Side-chain recognition between a nanobody and an RraB-domain protein

The target was a protein from Xanthomonadaceae containing a regulator of ribonuclease activity B (RraB) domain, and the sequence used may represent only one domain of it. The site spanned an amino-terminal helix, several strands and nearby loops, where acidic side chains lay among hydrophobic ones.

Target sequence: MNSLEDIRALFADLREQTDWNVDGPLTWGYYFTDTSRERLKPLADHLAANGYRFVELYATEDNKRYFLHMERIERLRPETLFNRNQQMEALAAEFGVETFDGIDVEGPPG

The binder was a nanobody of 121 residues, with the starting sequence: QVQLVESGGGLVQAGGSLRLSCAASGFTVSRRYMHWYRQAPGKEREWVAAIIQPGGETHYADSVKGRFTISRDNAKNTVYLQMNSLKPEDTAVYYCNVRLVSRDLGLNDYWGQGTQVTVSS

Predicted complex (target, then binder):
């Protein structure tokens, strides 16, 4: 799991390299991975019921692994994102999903 | 490794149309927010359009709404910008863009070389 220091560096990079309002709402993406689509689906349903948007549940090209991509538009700070990632890791474990794989971030269109 | 290559620019009369292409490699376009930007001489680069994740939700700058359409072909790993009803103020270099966050939270911002669009009056 990424450290708070790594997350603070990400926020600094976003401020330096984008014209986004980094202190405002951004689209935060969350990725989970497992060899079983069926383990990912209940996690996707749970997150969708809790305010996350389902983006995609897709296979790798060799069909041996699956990724779940969920997203949410929200204001986060380094400390709250760090806590969110710990919550996502714990949630993966609760649903028996192999890995909380990571995050992504995108500014508002425009 | 990650590469974006724009093509399809050229000289066109006002009112005409052009279709730009952005061929991507090193990542899958359908899993990312893909953007078009443009930069006119002496001006700052401005956002034009975006297409996001499966389902193909699209977003446009006000100056191009109703005239430009962003789309993608997942089999070719390519994003398109269809530009209709072109105006002289659309003259610019057009860039394809993606931002990727690595597992160590490195922010990597990728741009193509750009393709020139010139709209004559």
């Amino acid at each position: 799991m990424n450290s708070l220091e790594d997350i603070r560096a990400l926020f600094a990079d976003l401020r330096e390299q984008t014209d986004w309002n980094v202190d405002g709402p951004l689209t935060w993406g969350y990725y989970f991975t497992d060899t079983s689509r069926e383990r990912l689906k209940p996690l996707a349903d749970h997150l969708a019921a809790n305010g996350y948007r389902f983006v995609e549940l897709y296979a790798t090209e060799d069909n041996k692994r699956y990724f779940l991509h969920m997203e949410r538009i929200e204001r986060l700070r380094p400390e709250t994102l760090f806590n969110r990632n710990q919550q996502m890791e714990a949630l993966a474990a609760e649903f028996g999903v192999e890995t909380f794989d990571g995050i992504d971030v995108e500014g508002p269109p425009g | 490794q990650v590469q974006l290559v724009e093509s399809g620019g050229g000289l066109v009369q006002a009112g005409g149309s052009l279709r730009l292409s952005c061929a991507a490699s090193g990542f899958t376009v359908s899993r990312r927010y893909m953007h078009w930007y443009r930069q006119a001489p002496g001006k700052e680069r401005e956002w034009v359009a975006a297409i996001i994740q499966p389902g193909g939700e699209t977003h446009y700058a006000d100056s191009v709404k109703g005239r430009f359409t962003i789309s993608r072909d997942n089999a070719k790993n390519t994003v398109y910008l269809q530009m209709n009803s072109l105006k002289p103020e659309d003259t610019a270099v057009y860039y394809c863009n993606v931002r990727l966050v690595s597992r160590d939270l490195g922010l990597n911002d990728y741009w193509g070389q750009g393709t020139q669009v010139t709209v004559s009056s």

Both chains are numbered sequentially, without an antibody numbering scheme. All structures and binding outcomes were predictions, unsupported by any affinity measurement. Each mutant was made from, and compared with, the best design so far, called the template. Mutations always refer to the nanobody, whose three binding loops are CDR1, CDR2 and CDR3.

The first mutant, Asp104→Ser in CDR3, gave a large predicted loss. The aspartate had only grazed target Asn2, yet with serine the nanobody could not be placed reliably. So slight a contact did not explain the result, and the aspartate may have helped to shape its own loop.

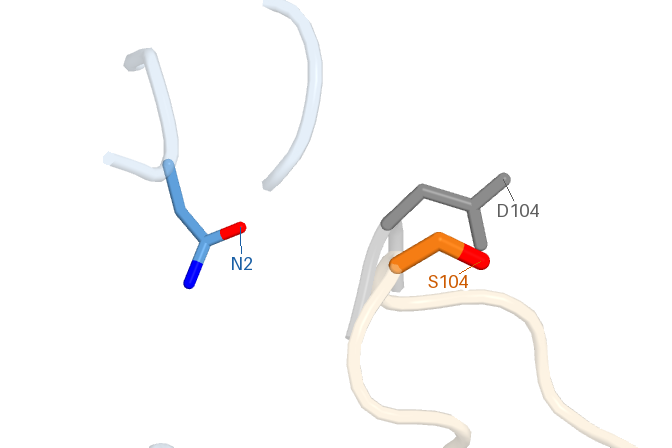
Asp104→Ser near target Asn2, with the old side chain gray, the new one orange and target residues blue. The close-ups each come from a single predicted structure, whose polar contacts are dashed; some don't hold up in repeat predictions, and the text doesn't count them.

Arg103→Pro, also in CDR3, was far less likely to bind, by the model. The arginine had formed a salt bridge with target Asp101 and a backbone hydrogen bond with target Asn2. Proline has neither a charge nor a backbone NH, and it restricts the chain, any of which could explain why no dependable complex emerged.

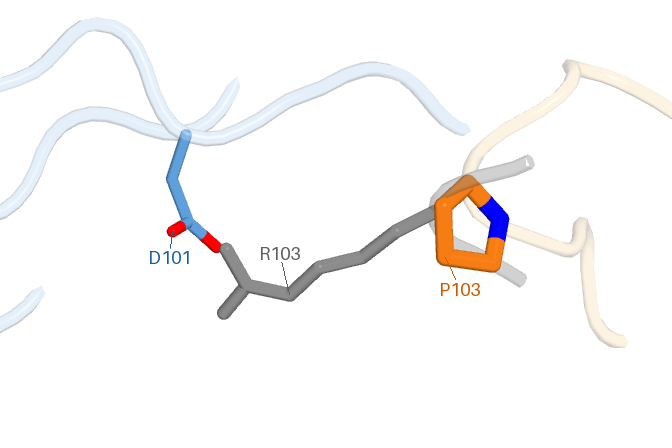
Arg103→Pro laid onto the template's pose, with target Asp101.

In CDR2, Gln53→Glu/Pro54→Arg brought a predicted loss. Both original residues had rested against target Val55, and the mutant's position was uncertain. Two charges probably suited this nonpolar contact poorly, although their effects could not be separated.

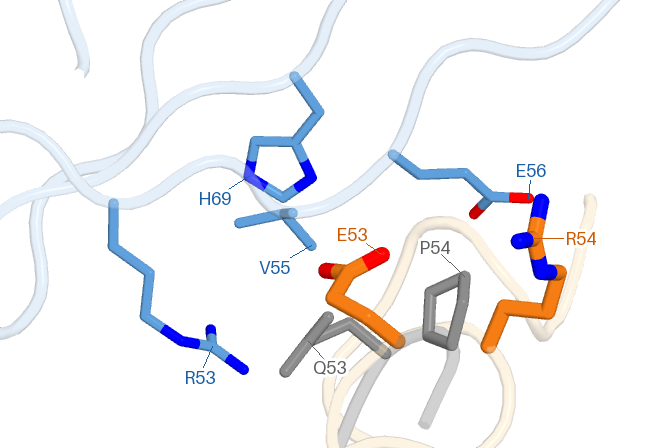
Gln53→Glu/Pro54→Arg with target Arg53, Val55, Glu56 and His69.

His59→Asp, further along CDR2, produced a large predicted loss. The histidine ring had lain against target Pro109, and no convincing arrangement was found without it. A short carboxylate would cover a proline poorly and add negative charge near an already acidic protein.

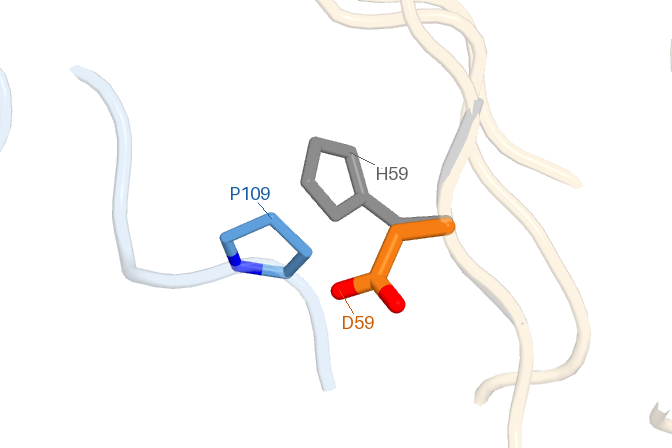
His59→Asp laid onto the template's pose, with target Pro109.

Arg31→His in CDR1 was more likely to bind, by the model, and became the template. Arginine had paired with target Glu56 and leaned on target Tyr58, whereas histidine kept only the tyrosine contact. The two rings may have fitted well together, but the contacts offered no clear reason for a gain when a salt bridge had gone.

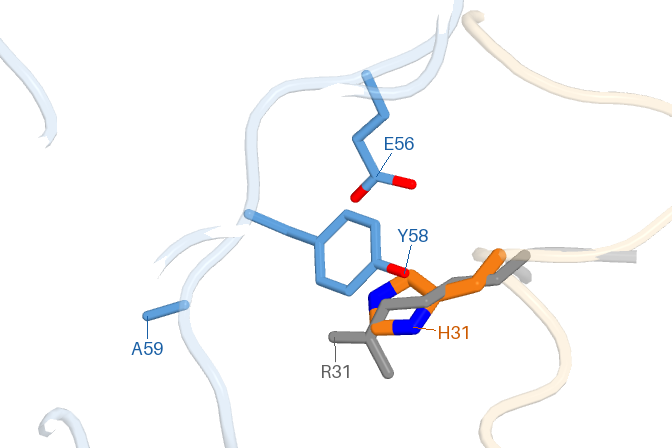
Arg31→His with target Glu56, Tyr58 and Ala59.

With Leu100→Ile in CDR3 came a large predicted loss. The leucine had made only marginal contact with target Asp104, too little to account for the mutant's lack of a well-defined pose. Isoleucine branches closer to the backbone and may have disturbed the base of the loop.

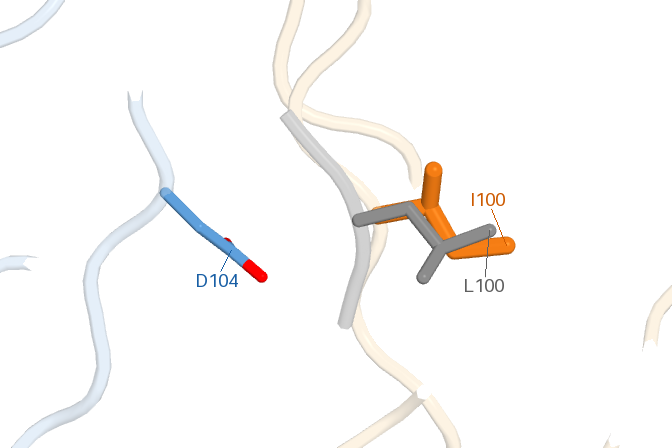
Leu100→Ile with target Asp104.

Arg32→Ile/His59→Ile, spanning CDR1 and CDR2, left the nanobody much less likely to bind, by the model. Arg32 had supplied a hydrogen bond to target Tyr31 and a salt bridge to target Asp104, neither of which an isoleucine side chain can make. The ring against target Pro109 was removed at the same time, so either mutation could have caused the uncertain placement.

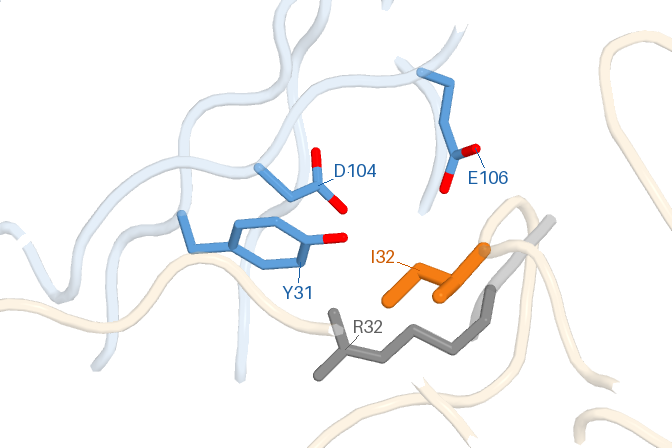
Arg32→Ile with target Tyr31, Asp104 and Glu106.

For Asp104→Gly/Leu105→Glu in CDR3, the predicted loss was large. While the aspartate had scarcely reached the target, Leu105 had nestled among target Asn2, Asp6, Ile7 and Ile103. Glutamate would bring a charge to two isoleucines and an acid, and glycine could loosen the loop. Both were plausible reasons why the mutant had no trustworthy pose.

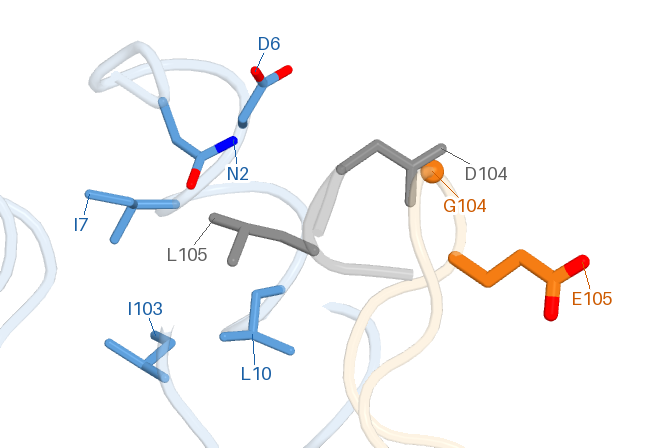
Asp104→Gly/Leu105→Glu laid onto the template's pose, with target Asn2, Asp6, Ile7, Leu10 and Ile103.

Tyr33→Ser in CDR1 resulted in a large predicted loss. The tyrosine had hydrogen-bonded to target Glu71 and lain against target Glu106, and the mutant could not be positioned with confidence. Serine keeps a hydroxyl, but presumably lacked the reach and broad surface of the aromatic ring.

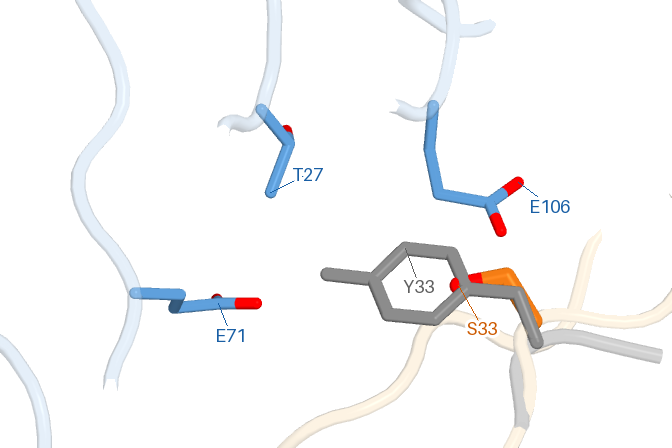
Tyr33→Ser with target Thr27, Glu71 and Glu106.

Pro54→Ser made binding far less likely, by the model. This CDR2 proline had met target Val55, and the complex became ill-defined without it. Serine, like the arginine tried earlier, was more polar and more flexible, which suggested that proline contributed a nonpolar surface, a fixed turn or both.

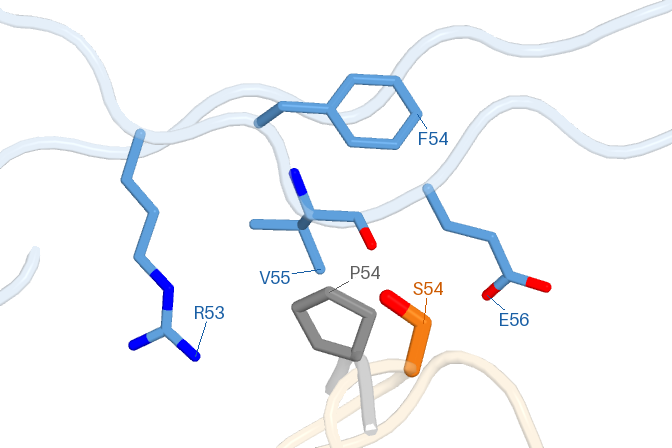
Pro54→Ser laid onto the template's pose, with target Arg53, Phe54, Val55 and Glu56.

A large predicted loss followed Arg99→Tyr in CDR3. In the template, the arginine had rested on target Trp20 while forming a salt bridge with target Glu106. Tyrosine might offer a surface to the tryptophan, but it could not supply the charge or the same flexible reach, and no reliable pose was obtained.

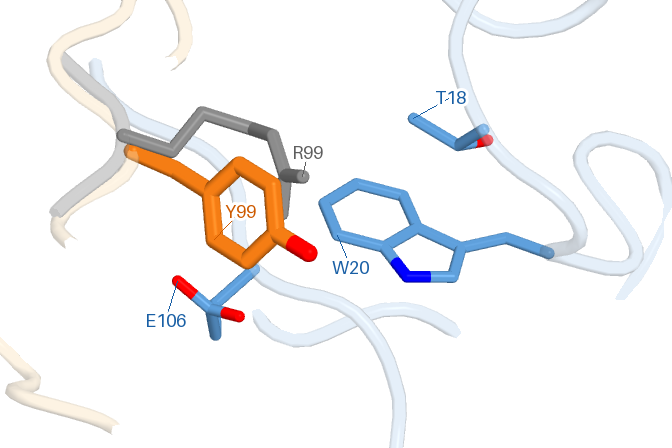
Arg99→Tyr with target Thr18, Trp20 and Glu106.

Leu105→Phe/Leu107→Val was much less likely to bind, by the model. These two CDR3 leucines had lined the target helix, the first at Asp6 and Ile7 and the second at Asp13, Leu14 and Gln17. The mutant's placement was doubtful although both replacements were hydrophobic. Shape therefore seemed to matter, whether phenylalanine was too bulky, valine too short, or both.

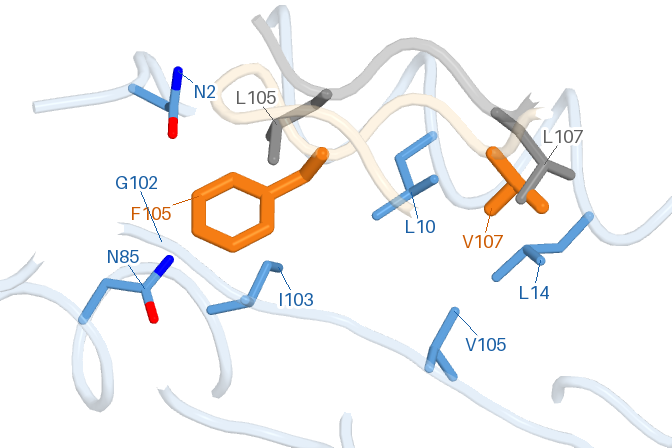
Leu105→Phe/Leu107→Val with target Asn2, Leu10, Leu14, Asn85, Gly102, Ile103 and Val105.

Arg32→His/His59→Val showed a large predicted loss. The original side chains had engaged target Tyr31 and Asp104 from CDR1 and target Pro109 from CDR2, and the mutant found no secure position. Histidine, shorter than arginine and mostly neutral, was unlikely to preserve the salt bridge, but the loss of the ring at position 59 again prevented assigning a single cause.

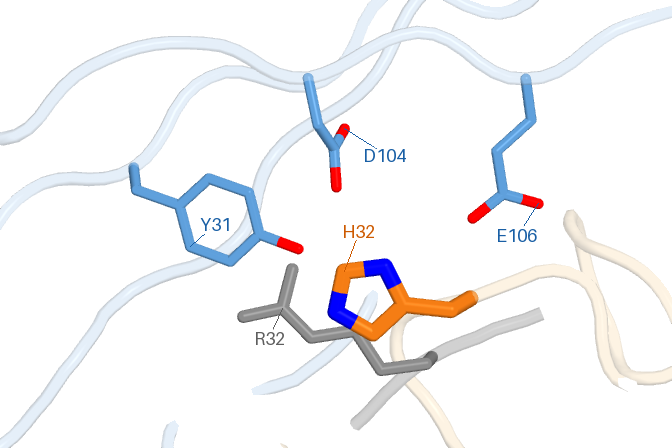
Arg32→His with target Tyr31, Asp104 and Glu106.

Gly106→Arg in CDR3 gave a predicted gain and was carried forward in the template, together with His31. Glycine had made no lasting contact, whereas arginine formed a salt bridge with target Asp13. Nanobody Leu107 also gained a backbone hydrogen bond to that aspartate, and nanobody Val101 came against target Leu10. The new charge pair appeared to seat the loop more closely along the helix.

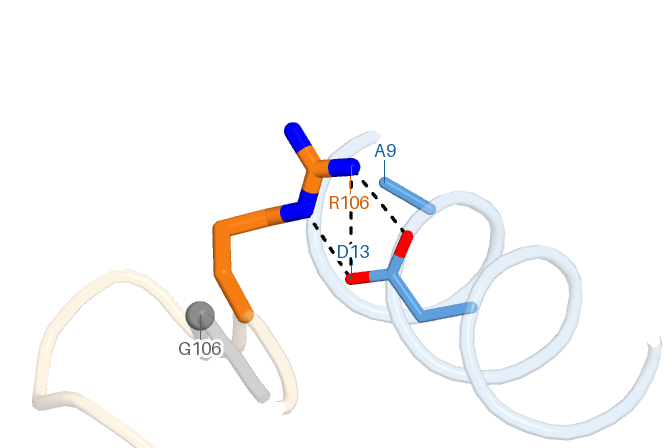
Gly106→Arg with target Ala9 and Asp13.

Ser30→Tyr/Asp104→Asn, in CDR1 and CDR3, was less likely to bind, by the model. Position 30 exchanged a glancing contact with target Glu56 for one with target Tyr58. Position 104 had brushed target Asp6 and now brushed target Asn2 as well. Elsewhere, nanobody Arg99 lost its contact with target Trp20, so the cost may have been indirect, and it could not be traced to either mutation alone.

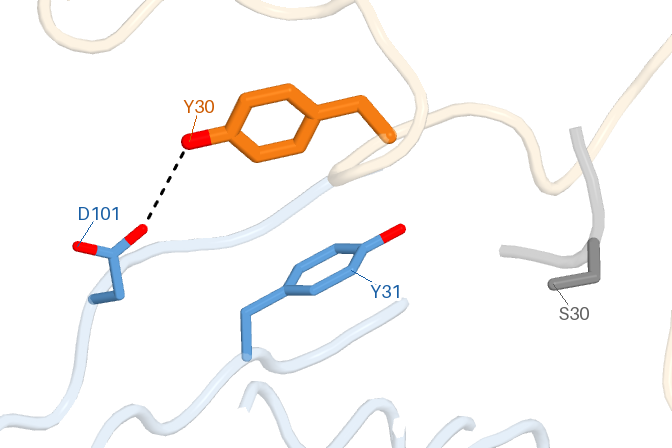
Ser30→Tyr with target Tyr31 and Asp101, the template laid onto the mutant's pose.

Leu105→His in CDR3 led to a large predicted loss. Histidine still touched target Asp6, Ile7 and Ile103, giving up only the leucine's contact with target Asn2. A flat, polar ring probably matched the isoleucines less well than a branched aliphatic chain did, a reading consistent with the earlier glutamate and phenylalanine mutants.

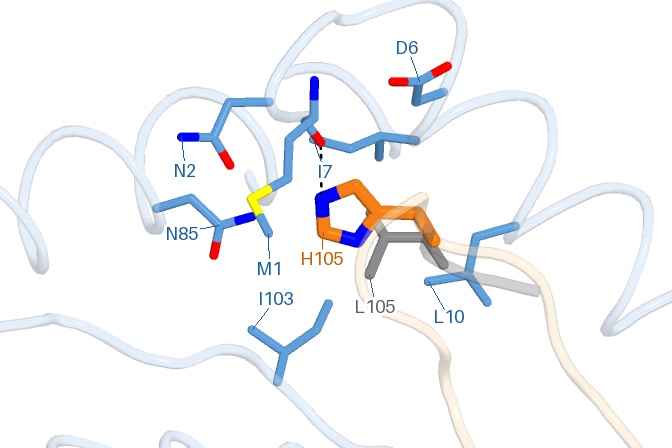
Leu105→His with target Met1, Asn2, Asp6, Ile7, Leu10, Asn85 and Ile103.

Arg106→Ser was a predicted loss. Serine made no persistent contact, and both the salt bridge to target Asp13 and the backbone hydrogen bond from nanobody Leu107 disappeared. Since glycine had lacked them too, the long, positive side chain seemed to support both interactions.

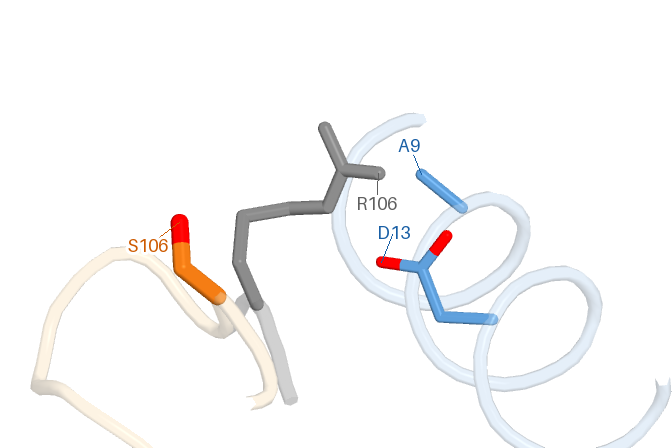
Arg106→Ser with target Ala9 and Asp13.

His31→Arg/Gln53→Ile was far more likely to bind, by the model, and became the template. His31 had by then acquired a hydrogen bond to target Glu56, which arginine replaced with the original salt bridge while staying against target Tyr58. Ile53 met target Val55, as glutamine had, but with a wholly nonpolar side chain, and nanobody Ile52 gained contact with target Pro109. Hydrogen bonds from nanobody Tyr33 to target Glu71 and from nanobody His35 to target Glu106 were lost. Better hydrophobic packing by CDR2 was a plausible explanation, especially as histidine had earlier been preferred at position 31, but neither mutation was tested alone on this template.

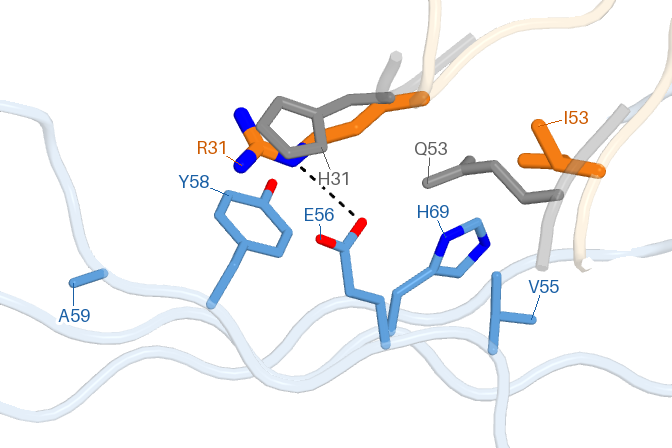
His31→Arg/Gln53→Ile with target Val55, Glu56, Tyr58, Ala59 and His69.

This last mutant was the best design overall, with a confidently modelled interface and a large predicted gain over the start. Because position 31 had reverted, it differed from the starting nanobody only by Gln53→Ile/Gly106→Arg.

Final sequence: QVQLVESGGGLVQAGGSLRLSCAASGFTVSRRYMHWYRQAPGKEREWVAAIIIPGGETHYADSVKGRFTISRDNAKNTVYLQMNSLKPEDTAVYYCNVRLVSRDLRLNDYWGQGTQVTVSS

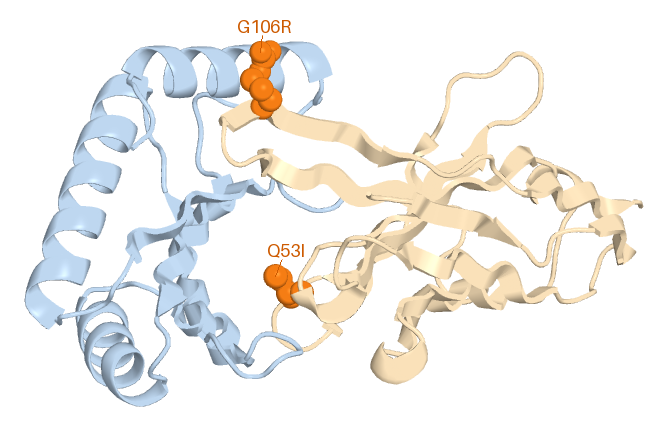
The final complex, with the target pale blue, the nanobody pale orange and side chains that differ from the start as orange spheres.

The predictions favored a binder that met this target's acidic residues with long, positive side chains. Nanobody Arg103 paired with target Asp101, Arg106 with target Asp13 and Arg32 with target Asp104, although Arg32 was never changed alone. Arg99 was preferred to tyrosine beside target Trp20. Position 31, facing target Glu56 and Tyr58, accepted either arginine or histidine.

Between these charges, the model favored closely fitted nonpolar surfaces and rings. Nanobody Leu105 lay against target Ile7 and Ile103, Leu107 against target Leu14, Ile53 and Pro54 against target Val55, Tyr33 against target Glu106, and His59 with framework Trp47 against target Pro109. The changes to avoid, on these predictions, were polar or charged replacements at positions 54 and 105, removal of the rings at 33 and 59, and proline at 103. Nanobody Leu100 and Asp104 were also best left alone, since even residues with almost no target contact proved sensitive in the model.